# Substitutions in a nanobody against a DUF427 domain-containing protein

The target is a DUF427 domain-containing protein from a Rhodospirillaceae bacterium.

Target sequence: MSNKSPGFERKPDYPLSISKADGRVQVMYRGEKLAESTRALRMTESTYDPVFYIPKGDVRLELLEATDHSTHCPFKGDASYWSIASGGATAVNAVWAYETPYDEVAEITGALAFYASKVDAIEFDAN

Starting nanobody, numbered sequentially along the chain: QVQLVESGGGLVQAGGSLRLSCGASGTDDIPYIMGWYRQASGKQRELVASIYSDGGTNYADSVKGRFTISRDNAKNTVYLQMNSLKPEDTAVYYCKASLKRGNYYQVYWGQGTQVTVSS

The two are predicted to dock like this:
Amino acid sequence: MSNKSPGFERKPDYPLSISKADGRVQVMYRGEKLAESTRALRMTESTYDPVFYIPKGDVRLELLEATDHSTHCPFKGDASYWSIASGGATAVNAVWAYETPYDEVAEITGALAFYASKVDAIEFDAN
Amino acid sequence: QVQLVESGGGLVQAGGSLRLSCGASGTDDIPYIMGWYRQASGKQRELVASIYSDGGTNYADSVKGRFTISRDNAKNTVYLQMNSLKPEDTAVYYCKASLKRGNYYQVYWGQGTQVTVSS
């Protein structure tokens, strides 16, 4: 069964593109490397800054705690959230993913994204 | 175009000293972090020392007490003072800098400078 975006049906020209980042993405939090990936996707959407989506296999999931927070995007679907719990500190709902995204953005299924303001740094080392 | 240019490498006897420099050109931005990495023949590139724009530093255990990293933000230049050099320090030394690009940092690397420590 298709999972079509009502947003793209209404606004087929909505600016959203997904491409391979083509390099190494690294996410740092309180002196720890939370993620390191050469398989990340880069999303550019509307007027927002680019977002890296990182496969779960390249993320230290043991430092993440799922929460009951959820949001909805008419273009992407429902987002699930995680907090970062490391060294006695918590960055609340700092990480999100679309576990069942709409067909138009199916490439990001289950990949994790990080709020830049809630981590120390997101670094990109291009090939 | 951002470019990182290393200098100061060369051949030195064990126990000697070298000072490496790396300048970042093509930007007015101050890099968030600058650092030195090294790669010995047949090995992976490893961190030697790094320094944040606010002066915070990190060192590999193998160089603590012997190497000192410093930076001059006005010149976008990082230095590595290497004292009490050992043959095990022989490697190509690479400069790294991370500059802000919106909500993330773009990493840049220099071409490397050879350091050879003879016994």

All structures and binding changes described here are computed predictions, not measurements.

## S98H, G102D and N103L

The starting nanobody is the first template, the design to which substitutions are added until a better one replaces it. In its CDR3 loop, Ser98 hydrogen-bonds to target Glu123, Gly102 grazes target Asp49, and Asn103 rests against Asp49 while bonding to the backbone of target Pro50.

For the S98H/G102D/N103L variant, predicted binding deteriorates sharply. No reliable binding arrangement emerges. Lost hydrogen bonds or an acid beside Asp49 could be responsible, but the three effects cannot be separated.

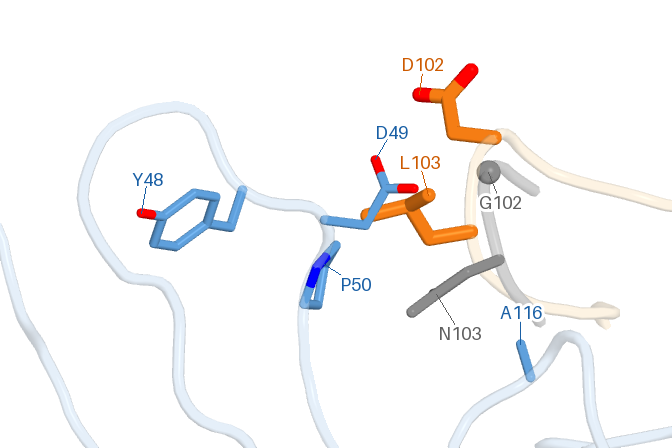
N103L and G102D are laid onto the template's pose, with old side chains gray, new ones orange, and target Tyr48, Asp49, Pro50 and Ala116 blue. These views use one predicted model apiece and draw its polar contacts as dashes; the description keeps to bonds found in a majority of the models.

## V107R

Val107 in CDR3 pairs its backbone with that of target Phe124 and lies against Phe124 and Asp125, both on a strand. Binding after V107R is predicted to be much weaker. The variant cannot be placed on the target with confidence. Despite the acids nearby, a long, charged side chain apparently suits this position less well than compact valine.

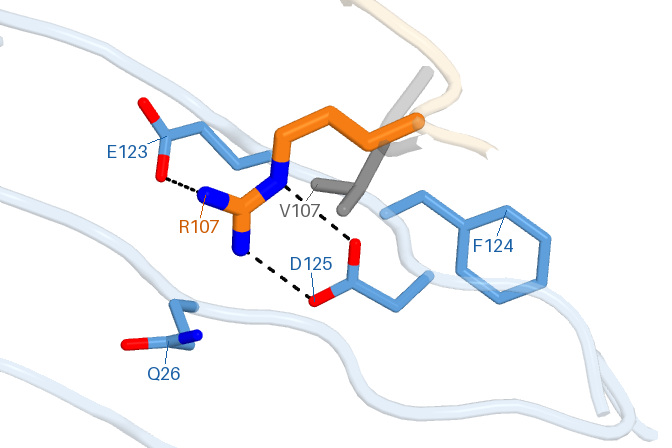
V107R is shown with target Gln26, Glu123, Phe124 and Asp125.

## N103W and V107T

Binder Asn103 meets the target loop at Asp49 and Pro50, while Val107 lies along the target strand. For this binder, N103W with V107T greatly hinders modelled binding, and the geometry of the complex becomes uncertain. Tryptophan may crowd the loop, and threonine puts a hydroxyl where valine offers a methyl group; either could matter.

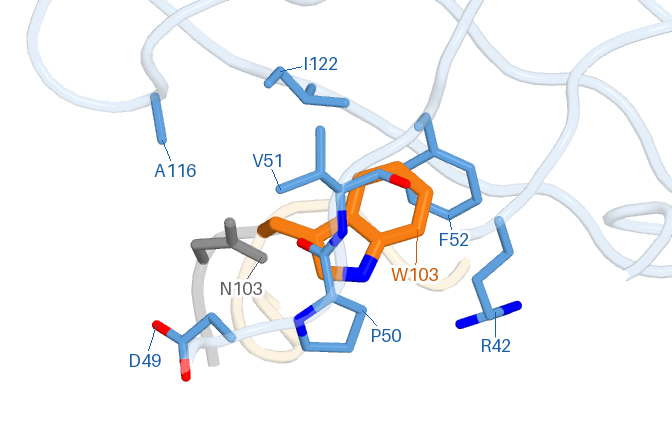
N103W is laid onto the template's pose near target Arg42, Asp49, Pro50, Phe52 and Ala116.

## S98T

The hydroxyl of binder Ser98 bonds to target Glu123. With S98T, the nanobody is expected to bind far more loosely than the template. No dependable pose is found, although threonine retains a hydroxyl. Its extra methyl group may crowd its neighbours or turn that hydroxyl away from the glutamate.

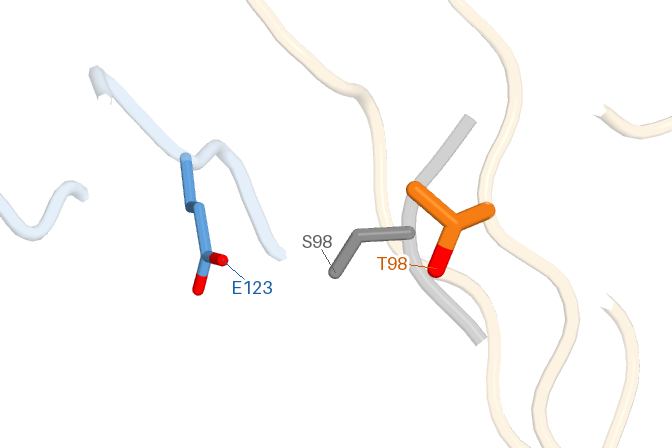
S98T is shown beside target Glu123.

## N103D

Binder Asn103, which touches target Asp49 and bonds to the Pro50 backbone, now changes alone. The N103D variant's predicted engagement with the target fades markedly.

Asp103 contacts target Asp49 and Ala116 and bonds to Asp49 through its backbone, but the Pro50 bond disappears and two negative charges sit close together. These costs probably outweigh a new salt bridge between binder Lys96 and target Glu123. Unlike asparagine, a charged aspartate side chain cannot donate a hydrogen bond.

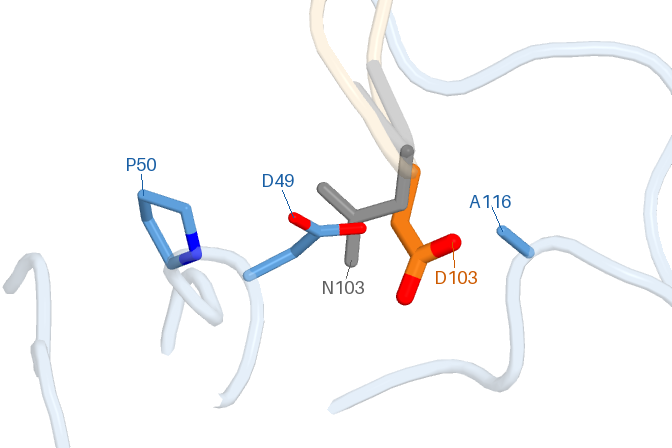
N103D is shown with target Asp49, Pro50 and Ala116.

## Y32N, Y105Q and V107I

Tyr32 in CDR1 touches target Ala121. In CDR3, Tyr105 covers target Ala121 and Glu123, and Val107 meets Phe124 and Asp125. Engineered into the template, Y32N, Y105Q and V107I loosen computed binding.

Gln105 and Ile107 preserve the backbone pairing, and both touch Glu123. However, Asn32 has no lasting contact, Gln105 leaves Ala121, and binder Ser98 loses its bond to Glu123. Removing the aromatic cover from Ala121 is a plausible cause, though it is not tested separately.

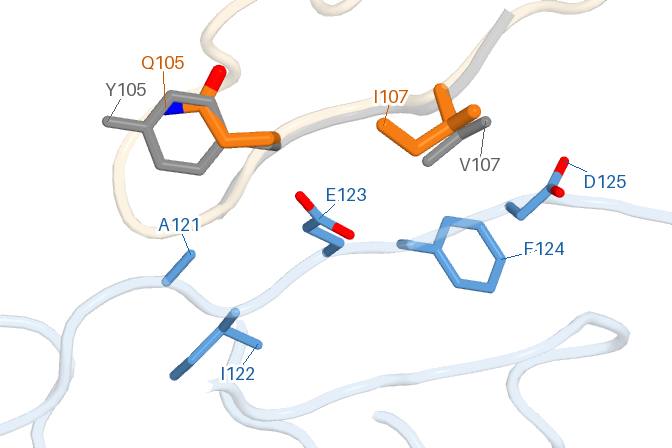
Y105Q and V107I are shown along target Ala121 to Asp125.

## Y32R and D54S

Binder Tyr32 leans on target Ala121, whereas Asp54 in CDR2 has no stable partner on the target. For the Y32R/D54S variant, predicted binding improves, and it becomes the template.

Arg32 keeps the Ala121 contact and adds a salt bridge to target Glu123, while Ser54 remains unengaged. Arginine's long stem and positive tip seem well matched to this acidic strand, although removing the charge of Asp54 may also contribute.

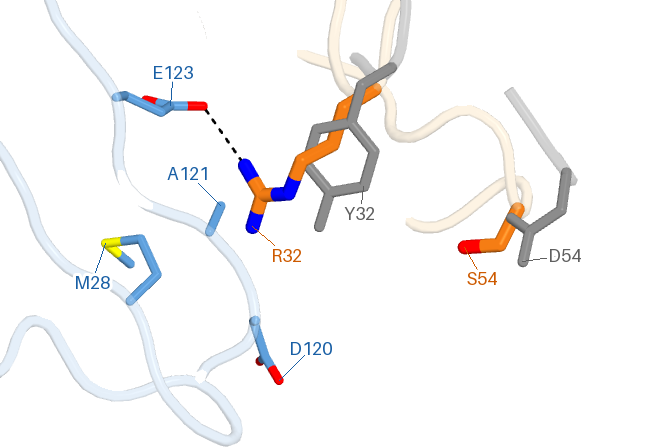
Y32R and D54S are shown with target Met28, Asp120, Ala121 and Glu123.

## D28S

Asp28 in CDR1 makes no persistent contact with the target. Modelled binding after D28S is about the same, so the template is retained. Ser28 is equally uninvolved, which suggests that removing a negative charge away from the interface is not enough in itself.

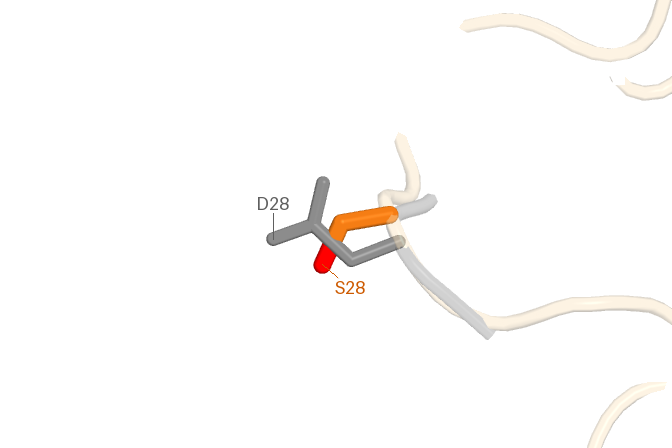
D28S is shown with no target residue close enough to draw.

## Y104F and Y105F

In CDR3, Tyr104 nestles against target Phe52, Ile122 and Phe124. Binder Tyr105 covers Ala121 and Glu123 and pairs with the backbone of Ile122 and Phe124. For this binder, Y104F with Y105F hinders predicted binding, and the pair is dropped.

Both phenylalanines reproduce these interactions, so the contacts do not explain the decline. At least one hydroxyl seems useful, perhaps for solvation or loop shape.

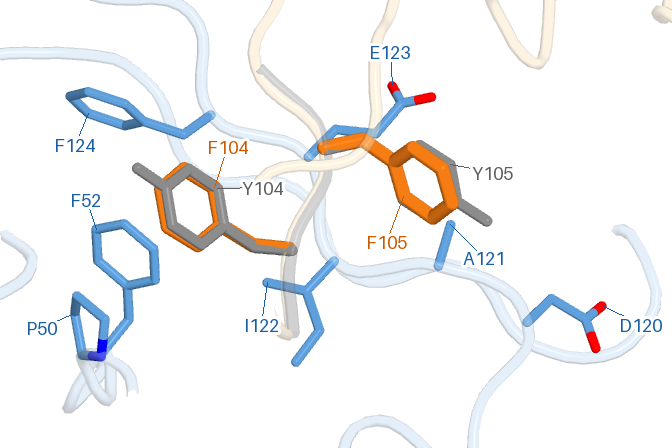
Y104F and Y105F are shown with target Pro50, Phe52 and Asp120 to Phe124.

## S53D

Ser53 in CDR2 has no regular contact with the target. With S53D, the nanobody is expected to bind more tightly, and the substitution is carried forward.

Asp53 does not engage the target either, but contacts shift elsewhere. Binder Arg32 trades its salt bridge with target Glu123 for a hydrogen bond to the Asp120 backbone. Binder Lys96 now pairs with Glu123, and Ser98 settles against it. The benefit is probably indirect, perhaps because the new acid redirects Arg32.

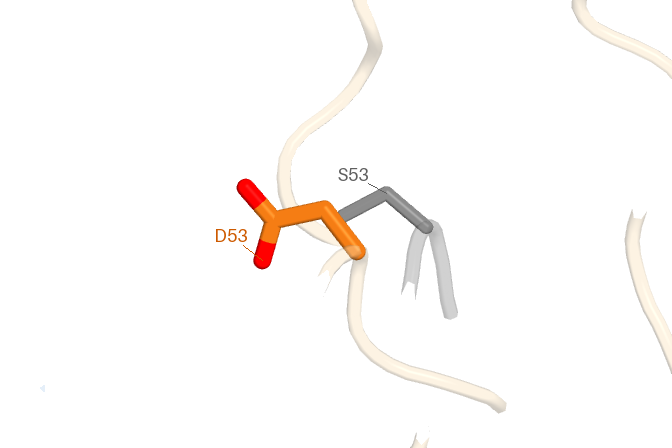
S53D is shown with no target residue in drawing range.

## D28S, G56I and K100R

Asp28 in CDR1, Gly56 in CDR2 and Lys100 in CDR3 all lack stable target contacts. The D28S/G56I/K100R variant's computed engagement intensifies, and all three substitutions enter the template.

None of the new residues gains a steady partner, leaving the improvement unexplained by contacts. Since D28S alone is about neutral on an earlier template, G56I, K100R or the combination may be acting on loop conformation.

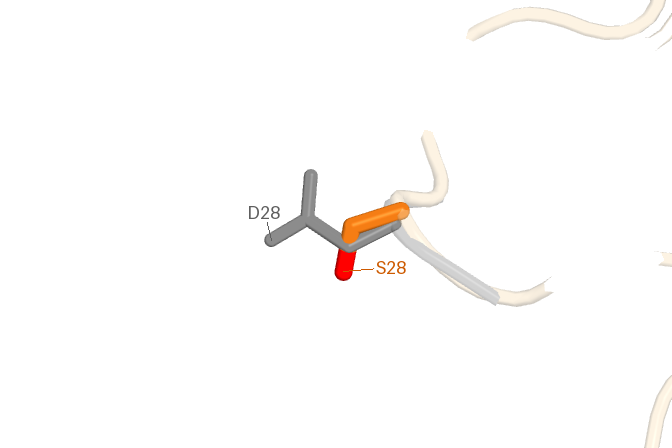
D28S is shown without target residues, none being near enough.

## Y52F

Tyr52 in CDR2 rests against target Asp120. Introduced into the template, Y52F roughly preserves predicted binding and is not adopted.

Phe52 keeps that contact. Binder Ile33 gains packing against target Glu123, while Arg32 loses the salt bridge it makes with Asp120 in the current template. Either the hydroxyl matters little or these shifts offset one another.

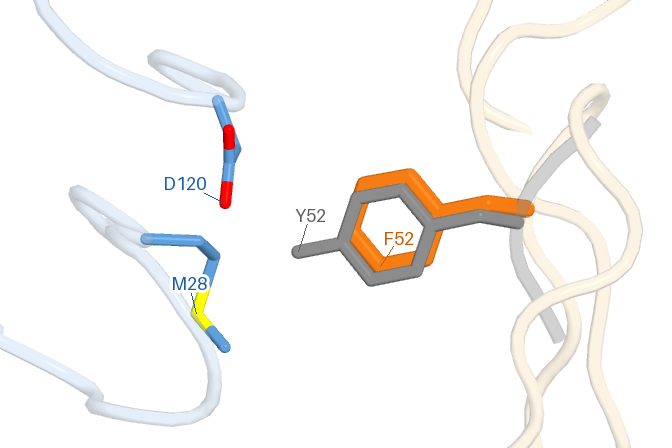
Y52F is shown beside target Met28 and Asp120.

## Y52H and Y105W

Binder Tyr52 touches target Asp120, and binder Tyr105 lies over Ala121 and Glu123. For the Y52H/Y105W variant, modelled binding deteriorates severely.

Trp105 keeps the tyrosine's contacts, but His52 disengages. Binder Arg32 abandons Asp120 for Glu123, and Lys96 loses its salt bridge there. A new hydrogen bond from binder Tyr104 to target Arg42 does not compensate. Either change in ring size could have disturbed the charge pairing.

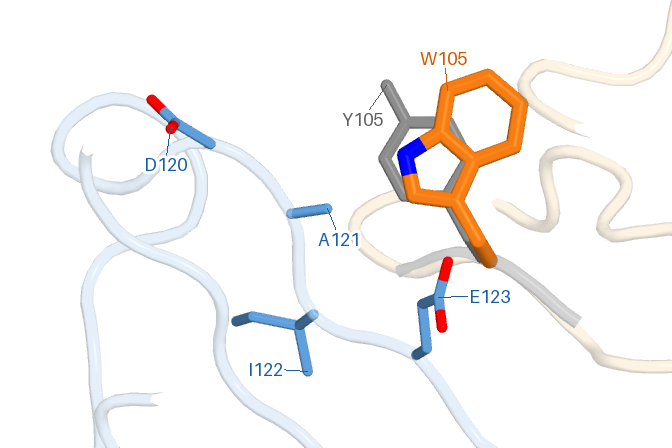
Y105W is shown with target Asp120, Ala121, Ile122 and Glu123.

## L99K, Q106E and V107P

In CDR3, Leu99 has no consistent target contact, Gln106 bonds to the backbone of target Phe124, and Val107 pairs with that backbone while touching Glu123 to Asp125. Binding after L99K, Q106E and V107P is predicted to be far weaker.

Lys99 stays unengaged, Glu106 only brushes Phe124, and Pro107 retains just the Asp125 contact. Framework Trp109 loses its hydrogen bond to Asp125, and binder Ser98 its packing against Glu123. Proline lacks an amide hydrogen and probably interrupts strand pairing, although Glu106 may also be repelled by the acidic surface.

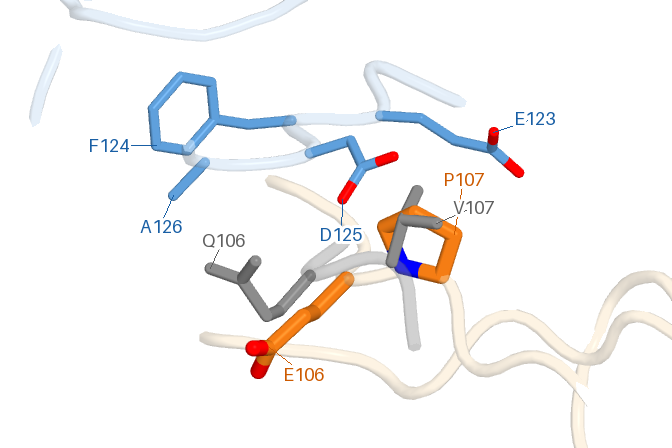
V107P and Q106E are shown along target Glu123 to Ala126.

## I33F, G102Y and Y104F

Ile33 in CDR1 lightly touches target Met28, Ala121 and Glu123. Binder Gly102 skims target Asp49, and Tyr104 occupies the hydrophobic patch around target Phe52. Together, I33F, G102Y and Y104F strongly hinder computed binding.

Tyr102 lies against target Asp49 and Pro50, Phe104 adds a Pro50 contact, and binder Asn103 reaches target Ala116. However, Phe33 disengages, and binder Arg32 and Tyr52 both release Asp120, with Arg32 turning to Glu123. Extra packing at the target loop seems a poor exchange for the hold on Asp120.

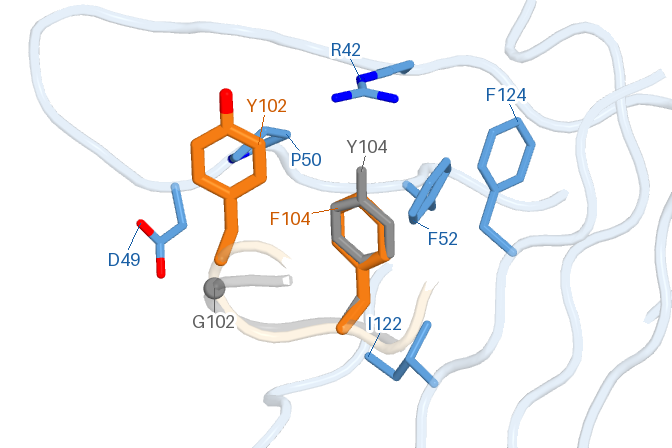
Y104F and G102Y are shown with target Arg42, Asp49, Pro50, Phe52, Ile122 and Phe124.

## N58Y, K96Y and S98G

Asn58 in CDR2 has no lasting target partner, while in CDR3 Lys96 forms a salt bridge and Ser98 a hydrogen bond with target Glu123. With N58Y, K96Y and S98G, the nanobody is expected to bind much more loosely.

Tyr58 reaches target Gly31, but neither Tyr96 nor Gly98 holds the target. Binder Tyr105 and Val107 also lose contact with Glu123, and the bridge from Arg32 to target Asp120 breaks. Depriving Glu123 of its polar partners is the likeliest explanation.

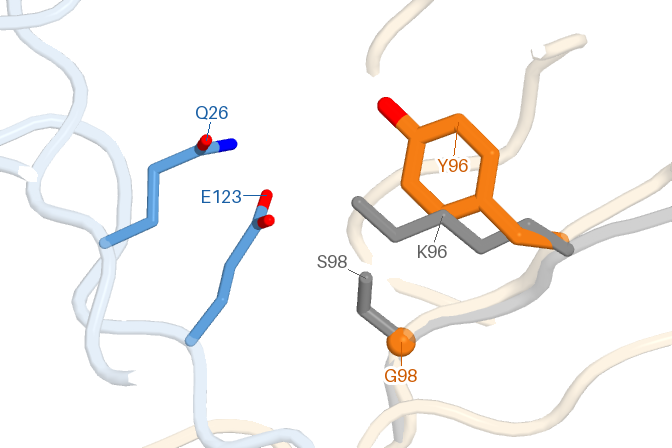
K96Y and S98G are shown with target Gln26 and Glu123.

## K96R and Y105I

Binder Lys96 pairs with target Glu123, and Tyr105 covers the same strand while bonding to its backbone. The K96R/Y105I variant's predicted engagement fades steeply, and no trustworthy complex is obtained. Arginine keeps the charge but alters its geometry, while isoleucine replaces a flat ring with a branched chain; either might spoil the fit.

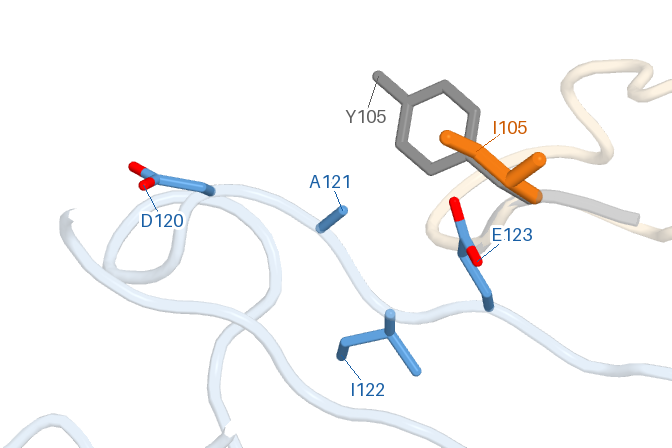
Y105I is shown with target Asp120, Ala121, Ile122 and Glu123.

## What the predictions favor

The best design carries D28S, Y32R, S53D, D54S, G56I and K100R, and is predicted to bind far better than the starting nanobody, with a confidently modelled interface.

Final sequence: QVQLVESGGGLVQAGGSLRLSCGASGTSDIPRIMGWYRQASGKQRELVASIYDSGITNYADSVKGRFTISRDNAKNTVYLQMNSLKPEDTAVYYCKASLRRGNYYQVYWGQGTQVTVSS

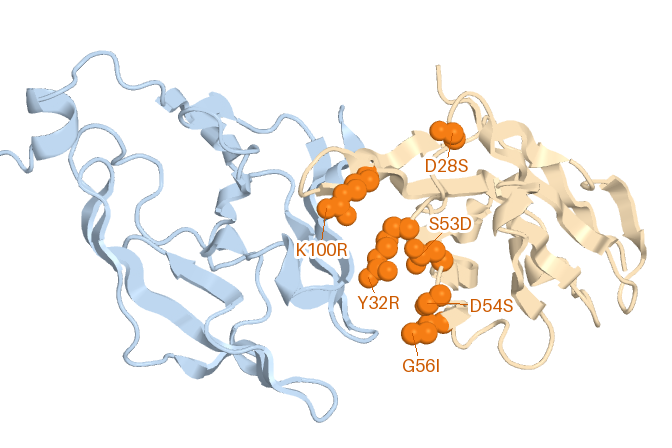
The final complex is shown with the target pale blue, the binder pale orange, and side chains that differ from the start as orange spheres.

The predictions favor a binder whose CDR3 pairs, through the backbone of positions 105 and 107, with the target strand at Ile122 and Phe124. Binder Tyr104 supplies a ring for target Phe52, Ile122 and Phe124, Tyr105 covers Ala121 and Glu123, and position 107 suits compact, nonpolar valine. Neutral hydrogen-bonding side chains flank this core: binder Asn103 and Gln106 for the backbones of target Pro50 and Phe124, and Trp109 for target Asp125.

The target's acids are best served by separate partners. Glu123 takes binder Lys96 and the small hydroxyl side chain of Ser98, while Asp120 takes Arg32 and a tyrosine or phenylalanine at position 52. Designs with better predicted binding leave residues 103 to 109 intact and vary the surroundings, including positions that make no steady contact.

The clearest things to avoid are threonine at binder position 98, an acid at 103 and arginine at 107, each strongly disfavored alone. Proline in the paired strand and replacements of Lys96, Tyr104 or Tyr105 also appear unfavorable, although that evidence comes only from combined substitutions.